# Side-chain swaps in an antibody Fv against a Brucella TraD family protein

The target is a conjugal transfer TraD family protein from Brucella, possibly a single domain of it: MSVKRKKDLRKKYLLGEIVVRAGLSTADRAFLLGGLLELARLLPDTAEFQRLRNRGEMAFRAKASDPHWQEEPDAAQ

The starting Fv is: VH: QVQLQQWGAGLLKPSETLSLTCAVYGGSLSGYYWSWIRQPPGKGLEWIGEIDRSGSPDYNPSLKSRVTMSVDTSKNQFSLKVSSVTAADTAVYFCARADELRGELDVWGKGTTVTVSS VL: QSVLTQPPSASGTPGQRVSISCSGSSSNIGDSSVWWYQQLPGTAPKLLIFENFLRPSGVPDRFSGSKSGTSASLAISGLRSEDEADYYCAAEGDDDVGYVFGTGTKVTVL

Structure prediction before any mutation:
Amino acid sequence: MSVKRKKDLRKKYLLGEIVVRAGLSTADRAFLLGGLLELARLLPDTAEFQRLRNRGEMAFRAKASDPHWQEEPDAAQ
Amino acid sequence: QVQLQQWGAGLLKPSETLSLTCAVYGGSLSGYYWSWIRQPPGKGLEWIGEIDRSGSPDYNPSLKSRVTMSVDTSKNQFSLKVSSVTAADTAVYFCARADELRGELDVWGKGTTVTVSS
Amino acid sequence: QSVLTQPPSASGTPGQRVSISCSGSSSNIGDSSVWWYQQLPGTAPKLLIFENFLRPSGVPDRFSGSKSGTSASLAISGLRSEDEADYYCAAEGDDDVGYVFGTGTKVTVL
């Protein structure tokens, strides 16, 4: 497998984990894409962008004790 | 608690082939890439390449023409060969485990010092 | 040559905060997770940060990572003498590069 293909697959895997983490793994795909398109229009220097980023970071920190995030999935395989 | 133990010849003459082996204890080869990283004296880390359990490698393009990696599933080991060595290949060589999906190098061997005489 | 540039050194006194920059490009840091590794003198590197800011079990929370655009940063708050080490960022580059380490930063505790 080429380095580019490995990098692309890893990026998709990590993004998919965020979708699962948000409780959206079974969400309607058109709805999910629509929401992400709206999110993609936020500029990094806006208050709303910073608010969402901070909320996400807090959620990552709160789940640091979650076995999924502490114990890499590969430890179970 | 996976552990990596590595060994190989530490003193080489120019033009010889460097050969190192790393054994995996306490874990499976599956689900990981098995990596080699080197560090010349007083310098930084250089990724050499990685290999999966099936023996499929990816190499640093700057070294690809001289590097061969292999895996021995029956012994739970993986190996590095670097042909036609010069003084520029003098370094500490580390084996390490890379998570196949996430990419972090989460377990490292202790290193093997390889010196190529001038 | 490495495409991830770090300052060669950084220093602080015990209890202070030290930050280490890691500068890359859109083809590596901008398009990849960033990892950080700590290398204590005479030892192998150890994973310190993965996925830009997550800590593996056993890494104290005084180590924090961040990423913005094509750059990343490691911060060490409450600096301790055992933090004296070399620190390397890493990322994946494009097709022809693979896994790329930063140039390394030696942290000295004064």
């Amino acid at each position: 497998m080429s380095v580019k293909r490995k990098k692309d697959l890893r990026k998709k895997y990590l993004l998919g984990e965020i979708v699962v983490r948000a409780g959206l793994s079974t969400a309607d795909r058109a709805f999910l894409l629509g929401g992400l398109l709206e999110l993609a229009r936020l500029l990094p220097d806006t208050a709303e962008f910073q608010r969402l980023r901070n909320r996400g970071e807090m959620a990552f920190r709160a789940k640091a004790s979650d076995p999924h995030w502490q114990e890499e999935p590969d430890a179970a395989q | 608690q996976v552990q990596l133990q590595q060994w190989g010849a530490g003193l080489l003459k120019p033009s010889e082939t460097l050969s190192l082996t790393c054994a995996v204890y306490g874990g499976s080869l599956s689900g990981y890439y098995w990596s080699w990283i080197r560090q010349p004296p007083g310098k930084g880390l250089e990724w050499i390449g990685e290999i999966d359990r099936s023996g499929s490698p990816d190499y640093n393009p700057s070294l690809k023409s001289r590097v061969t990696m292999s895996v021995d599933t029956s012994k739970n080991q993986f190996s590095l060969k670097v042909s036609s060595v010069t003084a520029a290949d003098t370094a500490v060589y580390f084996c390490a485990r890379a998570d196949e999906l996430r990419g972090e190098l989460d377990v490292w061997g202790k290193g093997t010092t390889v010196t190529v005489s001038s | 040559q490495s495409v991830l540039t770090q300052p060669p050194s950084a220093s602080g006194t015990p209890g202070q905060r030290v930050s280490i920059s890691c500068s890359g490009s859109s083809s590596n840091i901008g398009d990849s997770s960033v990892w950080w590794y700590q290398q204590l003198p005479g030892t192998a590197p150890k994973l310190l940060i993965f996925e830009n800011f997550l800590r593996p079990s056993g890494v104290p929370d005084r180590f924090s990572g961040s990423k913005s655009g094509t750059s990343a940063s490691l911060a060490i708050s409450g600096l301790r003498s055992e933090d004296e080490a070399d620190y390397y960022c890493a990322a994946e580059g494009d097709d022809d590069v693979g896994y790329v380490f930063g140039t390394g930063t030696k942290v000295t505790v004064l």

HC and LC mark the binder's heavy and light chains, each numbered sequentially. Residues without a chain label belong to the target.

The site begins with a basic helical stretch. K6 pairs with HC E50 and HC D58, while K7, R10 and K11 meet light-chain acids. Further along, HC CDR3 lies against Y13 and pairs with E17, and LC CDR2 covers L14 and F60.

All structures and outcomes here are computed predictions, with no experiment behind them. Each variant is built on the running best and compared with it.

## 1. LC F50R and LC F53Q

Swapping in LC F50R and LC F53Q leaves the prediction about level. In CDR2, LC F53 rests on F60, whereas glutamine only grazes R53 and E57. Framework position LC 50 loses its faint touch on W69. The pose shifts and LC D95 gains a hydrogen bond to the V3 backbone, which may offset the lost aromatic packing. The start remains the running best.

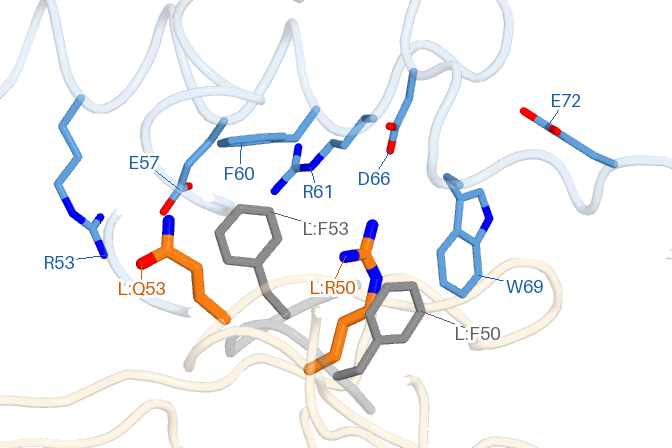
LC F50R and LC F53Q near R53, E57, F60 and W69, with old side chains gray, new ones orange and target residues blue. These views use one predicted model apiece and draw its polar contacts as dashes; the description keeps to bonds found in a majority of the models.

## 2. LC G98M

LC G98M comes out far ahead in the prediction and is carried forward. Glycine at this CDR3 position hardly reaches V3, but methionine lies against V3, K6 and K7. The pose shifts, trading several backbone hydrogen bonds for new ones from LC D95 and LC V97 to K7. A flexible, nonpolar side chain probably suits the surface formed by valine and the lysines' hydrocarbon stems.

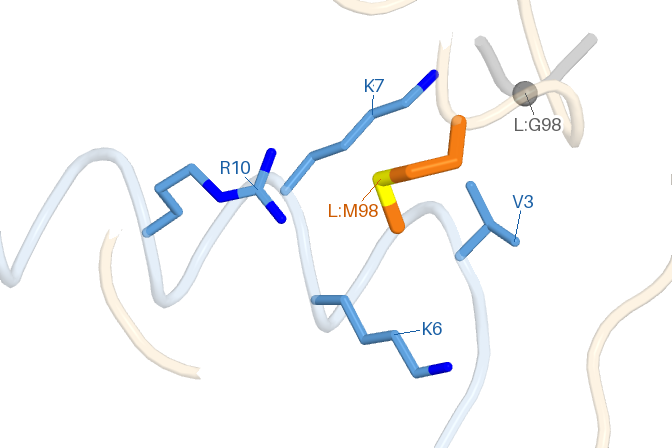
LC G98M beside V3, K6, K7 and R10.

## 3. HC R102G and LC L54Y

Together, HC R102G and LC L54Y roughly tie with the running best, so neither is kept. Glycine in HC CDR3 gives up the salt bridge to E17 but retains the backbone hydrogen bond to R10. In CDR2, LC 54 leaves W69 to contact A64 and hydrogen-bond with R21. The loss and gain may cancel.

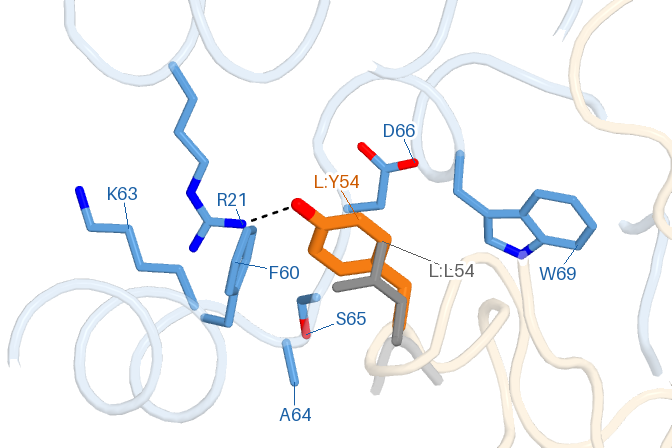
LC L54Y with R21, F60, A64 and W69.

## 4. HC D58N and HC G103P

The variant with HC D58N and HC G103P comes out about even and is set aside. Asparagine stays on V3, replaces the K6 salt bridge with a hydrogen bond and adds another to the M1 backbone. The CDR3 proline only brushes R10 and L14. As the pose shifts, R10 gains heavy-chain contacts but loses its salt bridge to LC E92.

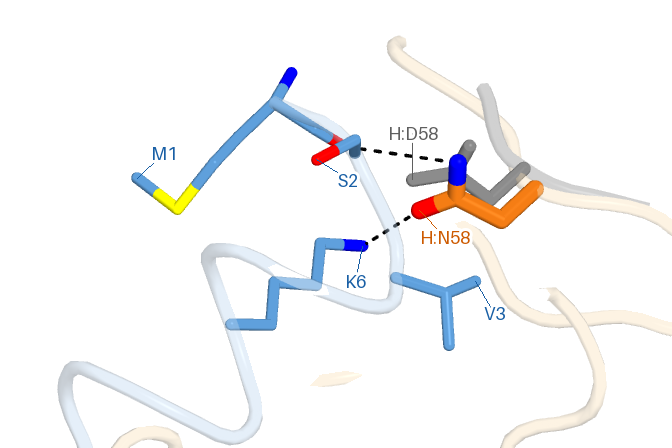
HC D58N beside M1, S2, V3 and K6.

## 5. HC L101P and LC L54A

With HC L101P and LC L54A, the design comes out ahead in the prediction, and both swaps stay. Proline sits against Y13 as leucine did, and its neighbor HC R102 gains packing with L14. Alanine gives up W69 and only skims F60. Proline may steady HC CDR3 in a useful shape, but the two swaps' contributions cannot be separated.

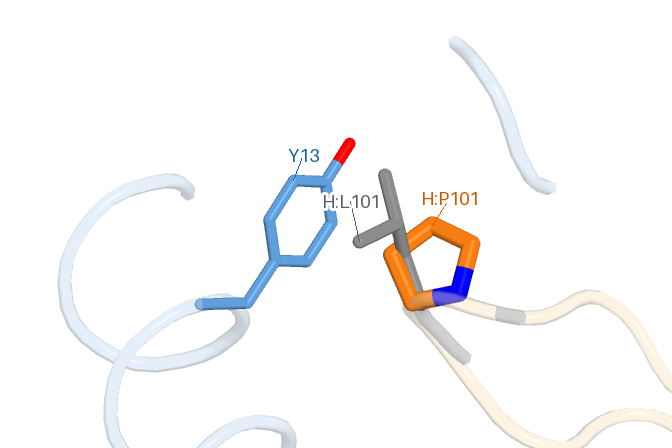
HC L101P next to Y13.

## 6. HC P101Y and LC M98D

Combining HC P101Y with LC M98D puts the variant far behind, and both are dropped. Tyrosine keeps the Y13 contact. Aspartate still touches V3 and forms a salt bridge with K6, but methionine's packing along K6 and K7 is gone, as is the HC R102 backbone bond to R10. Charge pairing seems a poor substitute for that packing, though the tyrosine may share the blame.

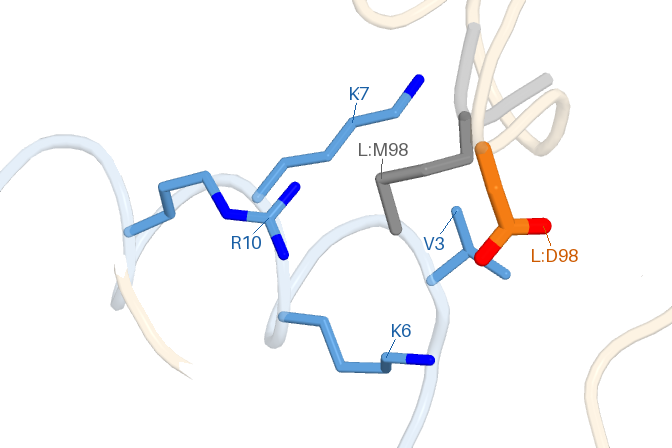
LC M98D with V3, K6, K7 and R10.

## 7. LC G93D

On its own, LC G93D lands far behind in the prediction. The backbone of this CDR3 glycine hydrogen-bonds to K7, while aspartate scarcely meets it. LC D95 and LC V97 lose their backbone bonds to K7 too, and a new salt bridge from LC D94 does not rescue the design. The loop probably needs glycine's small size or backbone freedom to wrap around the lysine.

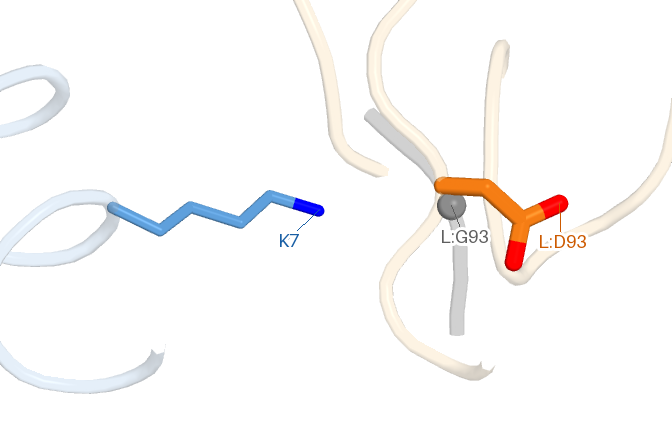
LC G93D next to K7.

## 8. HC G103D

HC G103D comes out behind the running best. Aspartate at this CDR3 position presses against R10, which glycine only brushed, and LC S33 and LC W35 also gain contacts there. However, HC R102 comes off L14 and LC M98 comes off K7. The extra contact around R10 appears to cost more useful packing nearby.

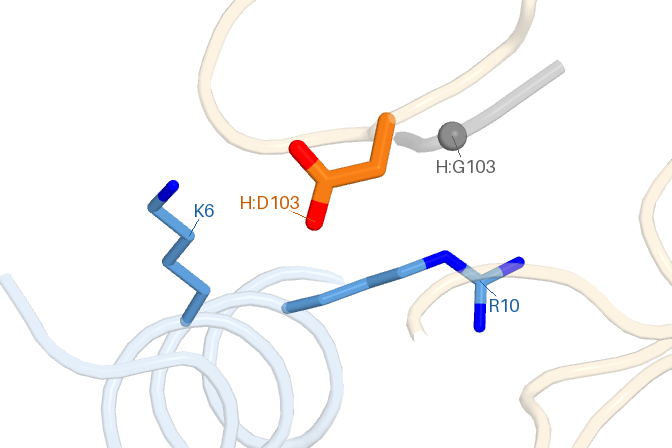
HC G103D beside K6 and R10.

## 9. HC R102Y

The prediction places HC R102Y far behind. Tyrosine keeps Y13 and L14 and reaches W69, but loses both the E17 salt bridge and the backbone bond to R10. Glycine also lacked the salt bridge in variant 3, which held level, so the backbone bond or the ring's bulk may matter more. That comparison is tentative because variant 3 carried a second swap.

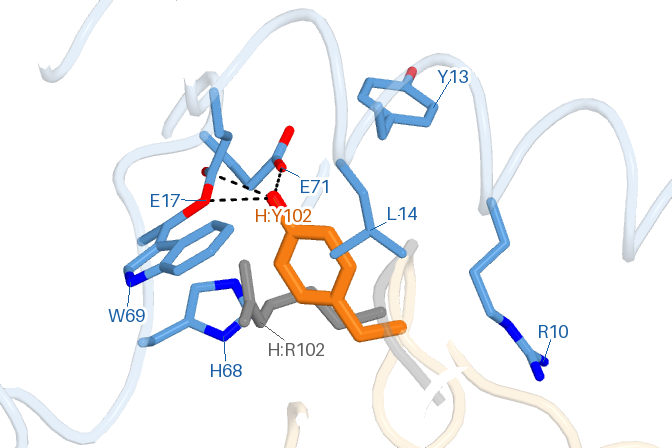
HC R102Y among R10, Y13, L14, E17 and W69.

## 10. HC Y33F

HC Y33F makes little difference to the prediction, and tyrosine stays. Either ring at this CDR1 position lies against K6, suggesting that the hydroxyl adds little.

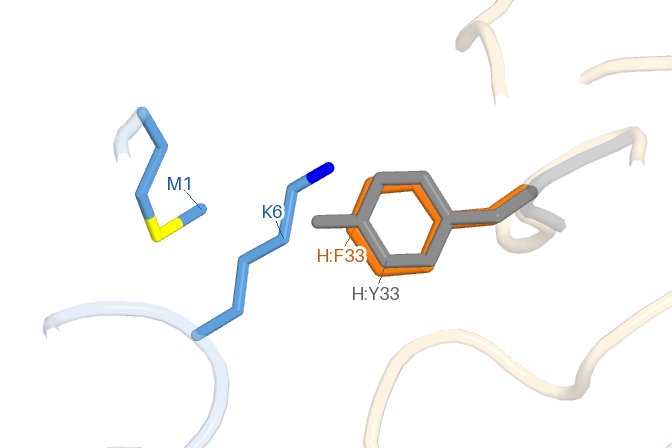
HC Y33F near M1 and K6.

## 11. LC S33V and LC F53Y

The variant with LC S33V and LC F53Y comes out ahead and becomes the running best. In CDR1, valine settles against L14, which serine hardly reached. In CDR2, tyrosine covers E57, F60 and R61 just as phenylalanine did. The new nonpolar contact with L14 is the more visible explanation, although neither swap is tested alone.

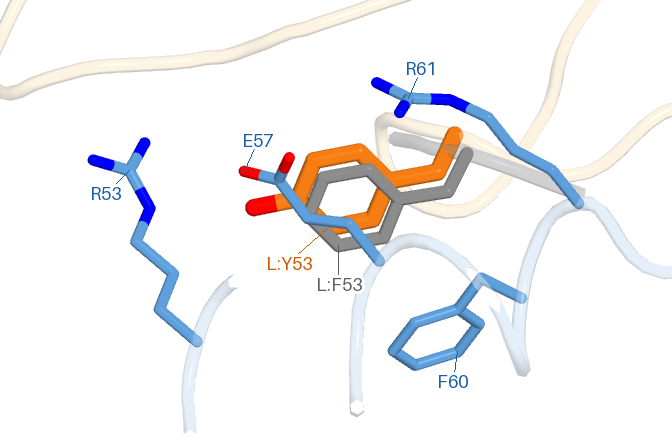
LC F53Y with R53, E57, F60 and R61.

## 12. HC D58Y and LC V33G

Pairing HC D58Y with LC V33G leaves the design behind in the prediction. Tyrosine spreads over M1, V3 and K6 and bonds to the M1 backbone, but forfeits the K6 salt bridge. Glycine loses valine's hold on L14. Since variant 4 held level without that salt bridge, the missing valine is a plausible cause.

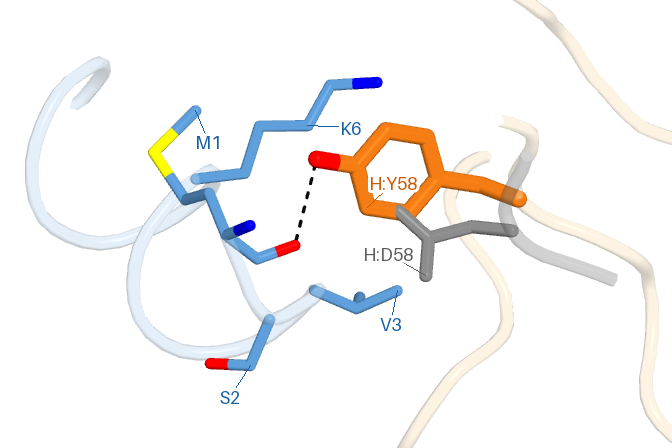
HC D58Y beside M1, S2, V3 and K6.

## 13. LC E51G and LC M98G

LC E51G with LC M98G comes out far behind. The model cannot place this variant reliably, so its contacts are unknown. In the running best, LC E51 in CDR2 touches F60 while sitting near the like-charged E17, and LC M98 covers V3, K6 and K7. Undoing variant 2 probably explains much of the drop.

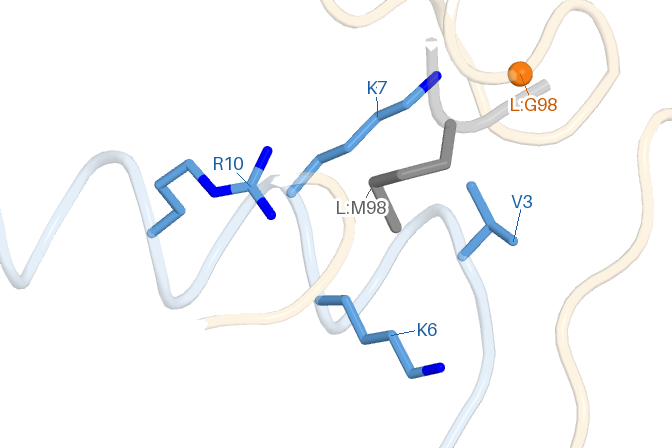
LC M98G near V3, K6, K7 and R10, with the variant laid onto the earlier design's pose.

## 14. LC M98Y and LC Y99D

The adjacent CDR3 swaps LC M98Y and LC Y99D fall far behind in the prediction. Neither new residue holds a steady contact, so methionine's packing and the faint touch of LC Y99 on R10 disappear. Backbone bonds from HC R102 to R10 and LC D95 to K7 also go. A rigid ring may not fit where methionine does, or the added acid may unsettle the loop.

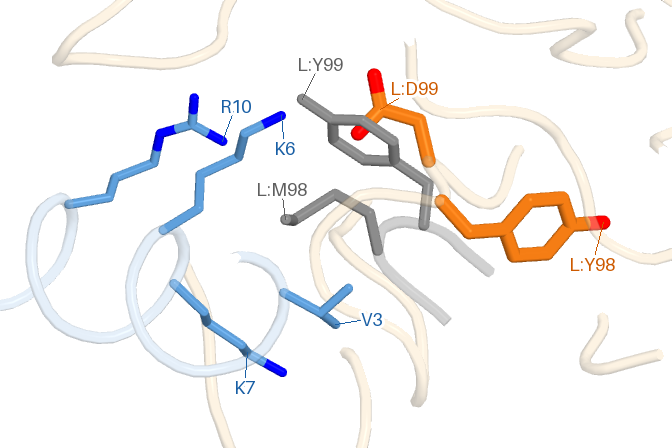
LC M98Y and LC Y99D with V3, K6, K7 and R10.

## 15. LC D96R and LC Y99H

With LC D96R and LC Y99H, the variant comes out behind. Direct contacts change little: LC 96 grazes V3 either way, and LC 99 loses only its slight touch on R10. The damage looks indirect, since LC D95 and LC V97 lose their backbone bonds to K7 and HC R102 loses its bond to R10, even as neighbors form new ones.

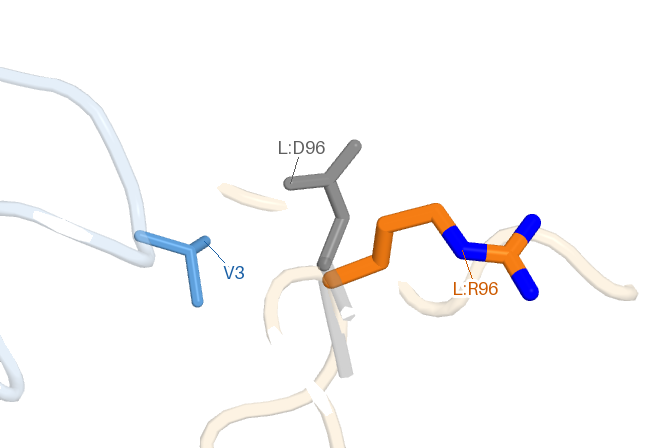
LC D96R next to V3.

## The overall best and what this target wants

The overall best is variant 11: VH: QVQLQQWGAGLLKPSETLSLTCAVYGGSLSGYYWSWIRQPPGKGLEWIGEIDRSGSPDYNPSLKSRVTMSVDTSKNQFSLKVSSVTAADTAVYFCARADEPRGELDVWGKGTTVTVSS VL: QSVLTQPPSASGTPGQRVSISCSGSSSNIGDSVVWWYQQLPGTAPKLLIFENYARPSGVPDRFSGSKSGTSASLAISGLRSEDEADYYCAAEGDDDVMYVFGTGTKVTVL

It carries HC L101P, LC S33V, LC F53Y, LC L54A and LC G98M, and comes out far ahead of the start, with a confidently predicted interface.

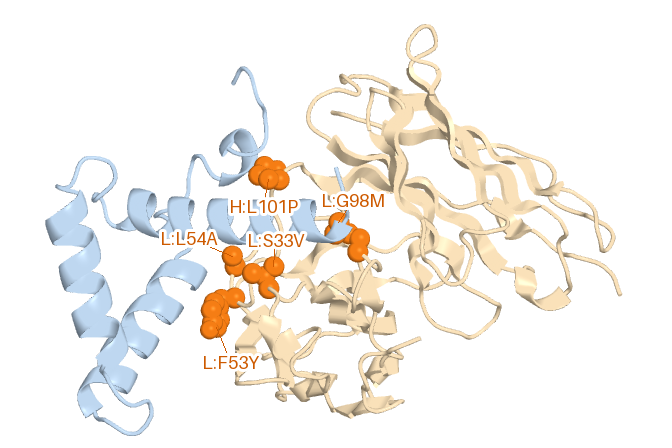
The final complex, with the target pale blue, the binder pale orange and side chains that differ from the start as orange spheres.

The predictions favor a binder that meets the basic helix with packing and backbone hydrogen bonds as well as charge. The clearest preferences are flexible, nonpolar methionine at LC 98 across V3, K6 and K7, and glycine at LC 93, whose backbone joins those of LC D95 and LC V97 around K7. Arginine at HC 102 spans R10, Y13, L14 and E17. Acids at HC 50, HC 58, LC 31 and LC 92 pair with K6, K11 and R10, and either tested ring serves at HC 33.

With less certainty, because they arrive in paired swaps, the predictions favor proline at HC 101 on Y13, valine at LC 33 on L14 and tyrosine at LC 53 over E57, F60 and R61.

They disfavor adding aspartate at LC 93, HC 103 and probably LC 98, however inviting the nearby positive charges look. They also disfavor tyrosine at HC 102 and probably LC 98, along with swaps that break the backbone bonds from LC CDR3 to K7 or from HC 102 to R10.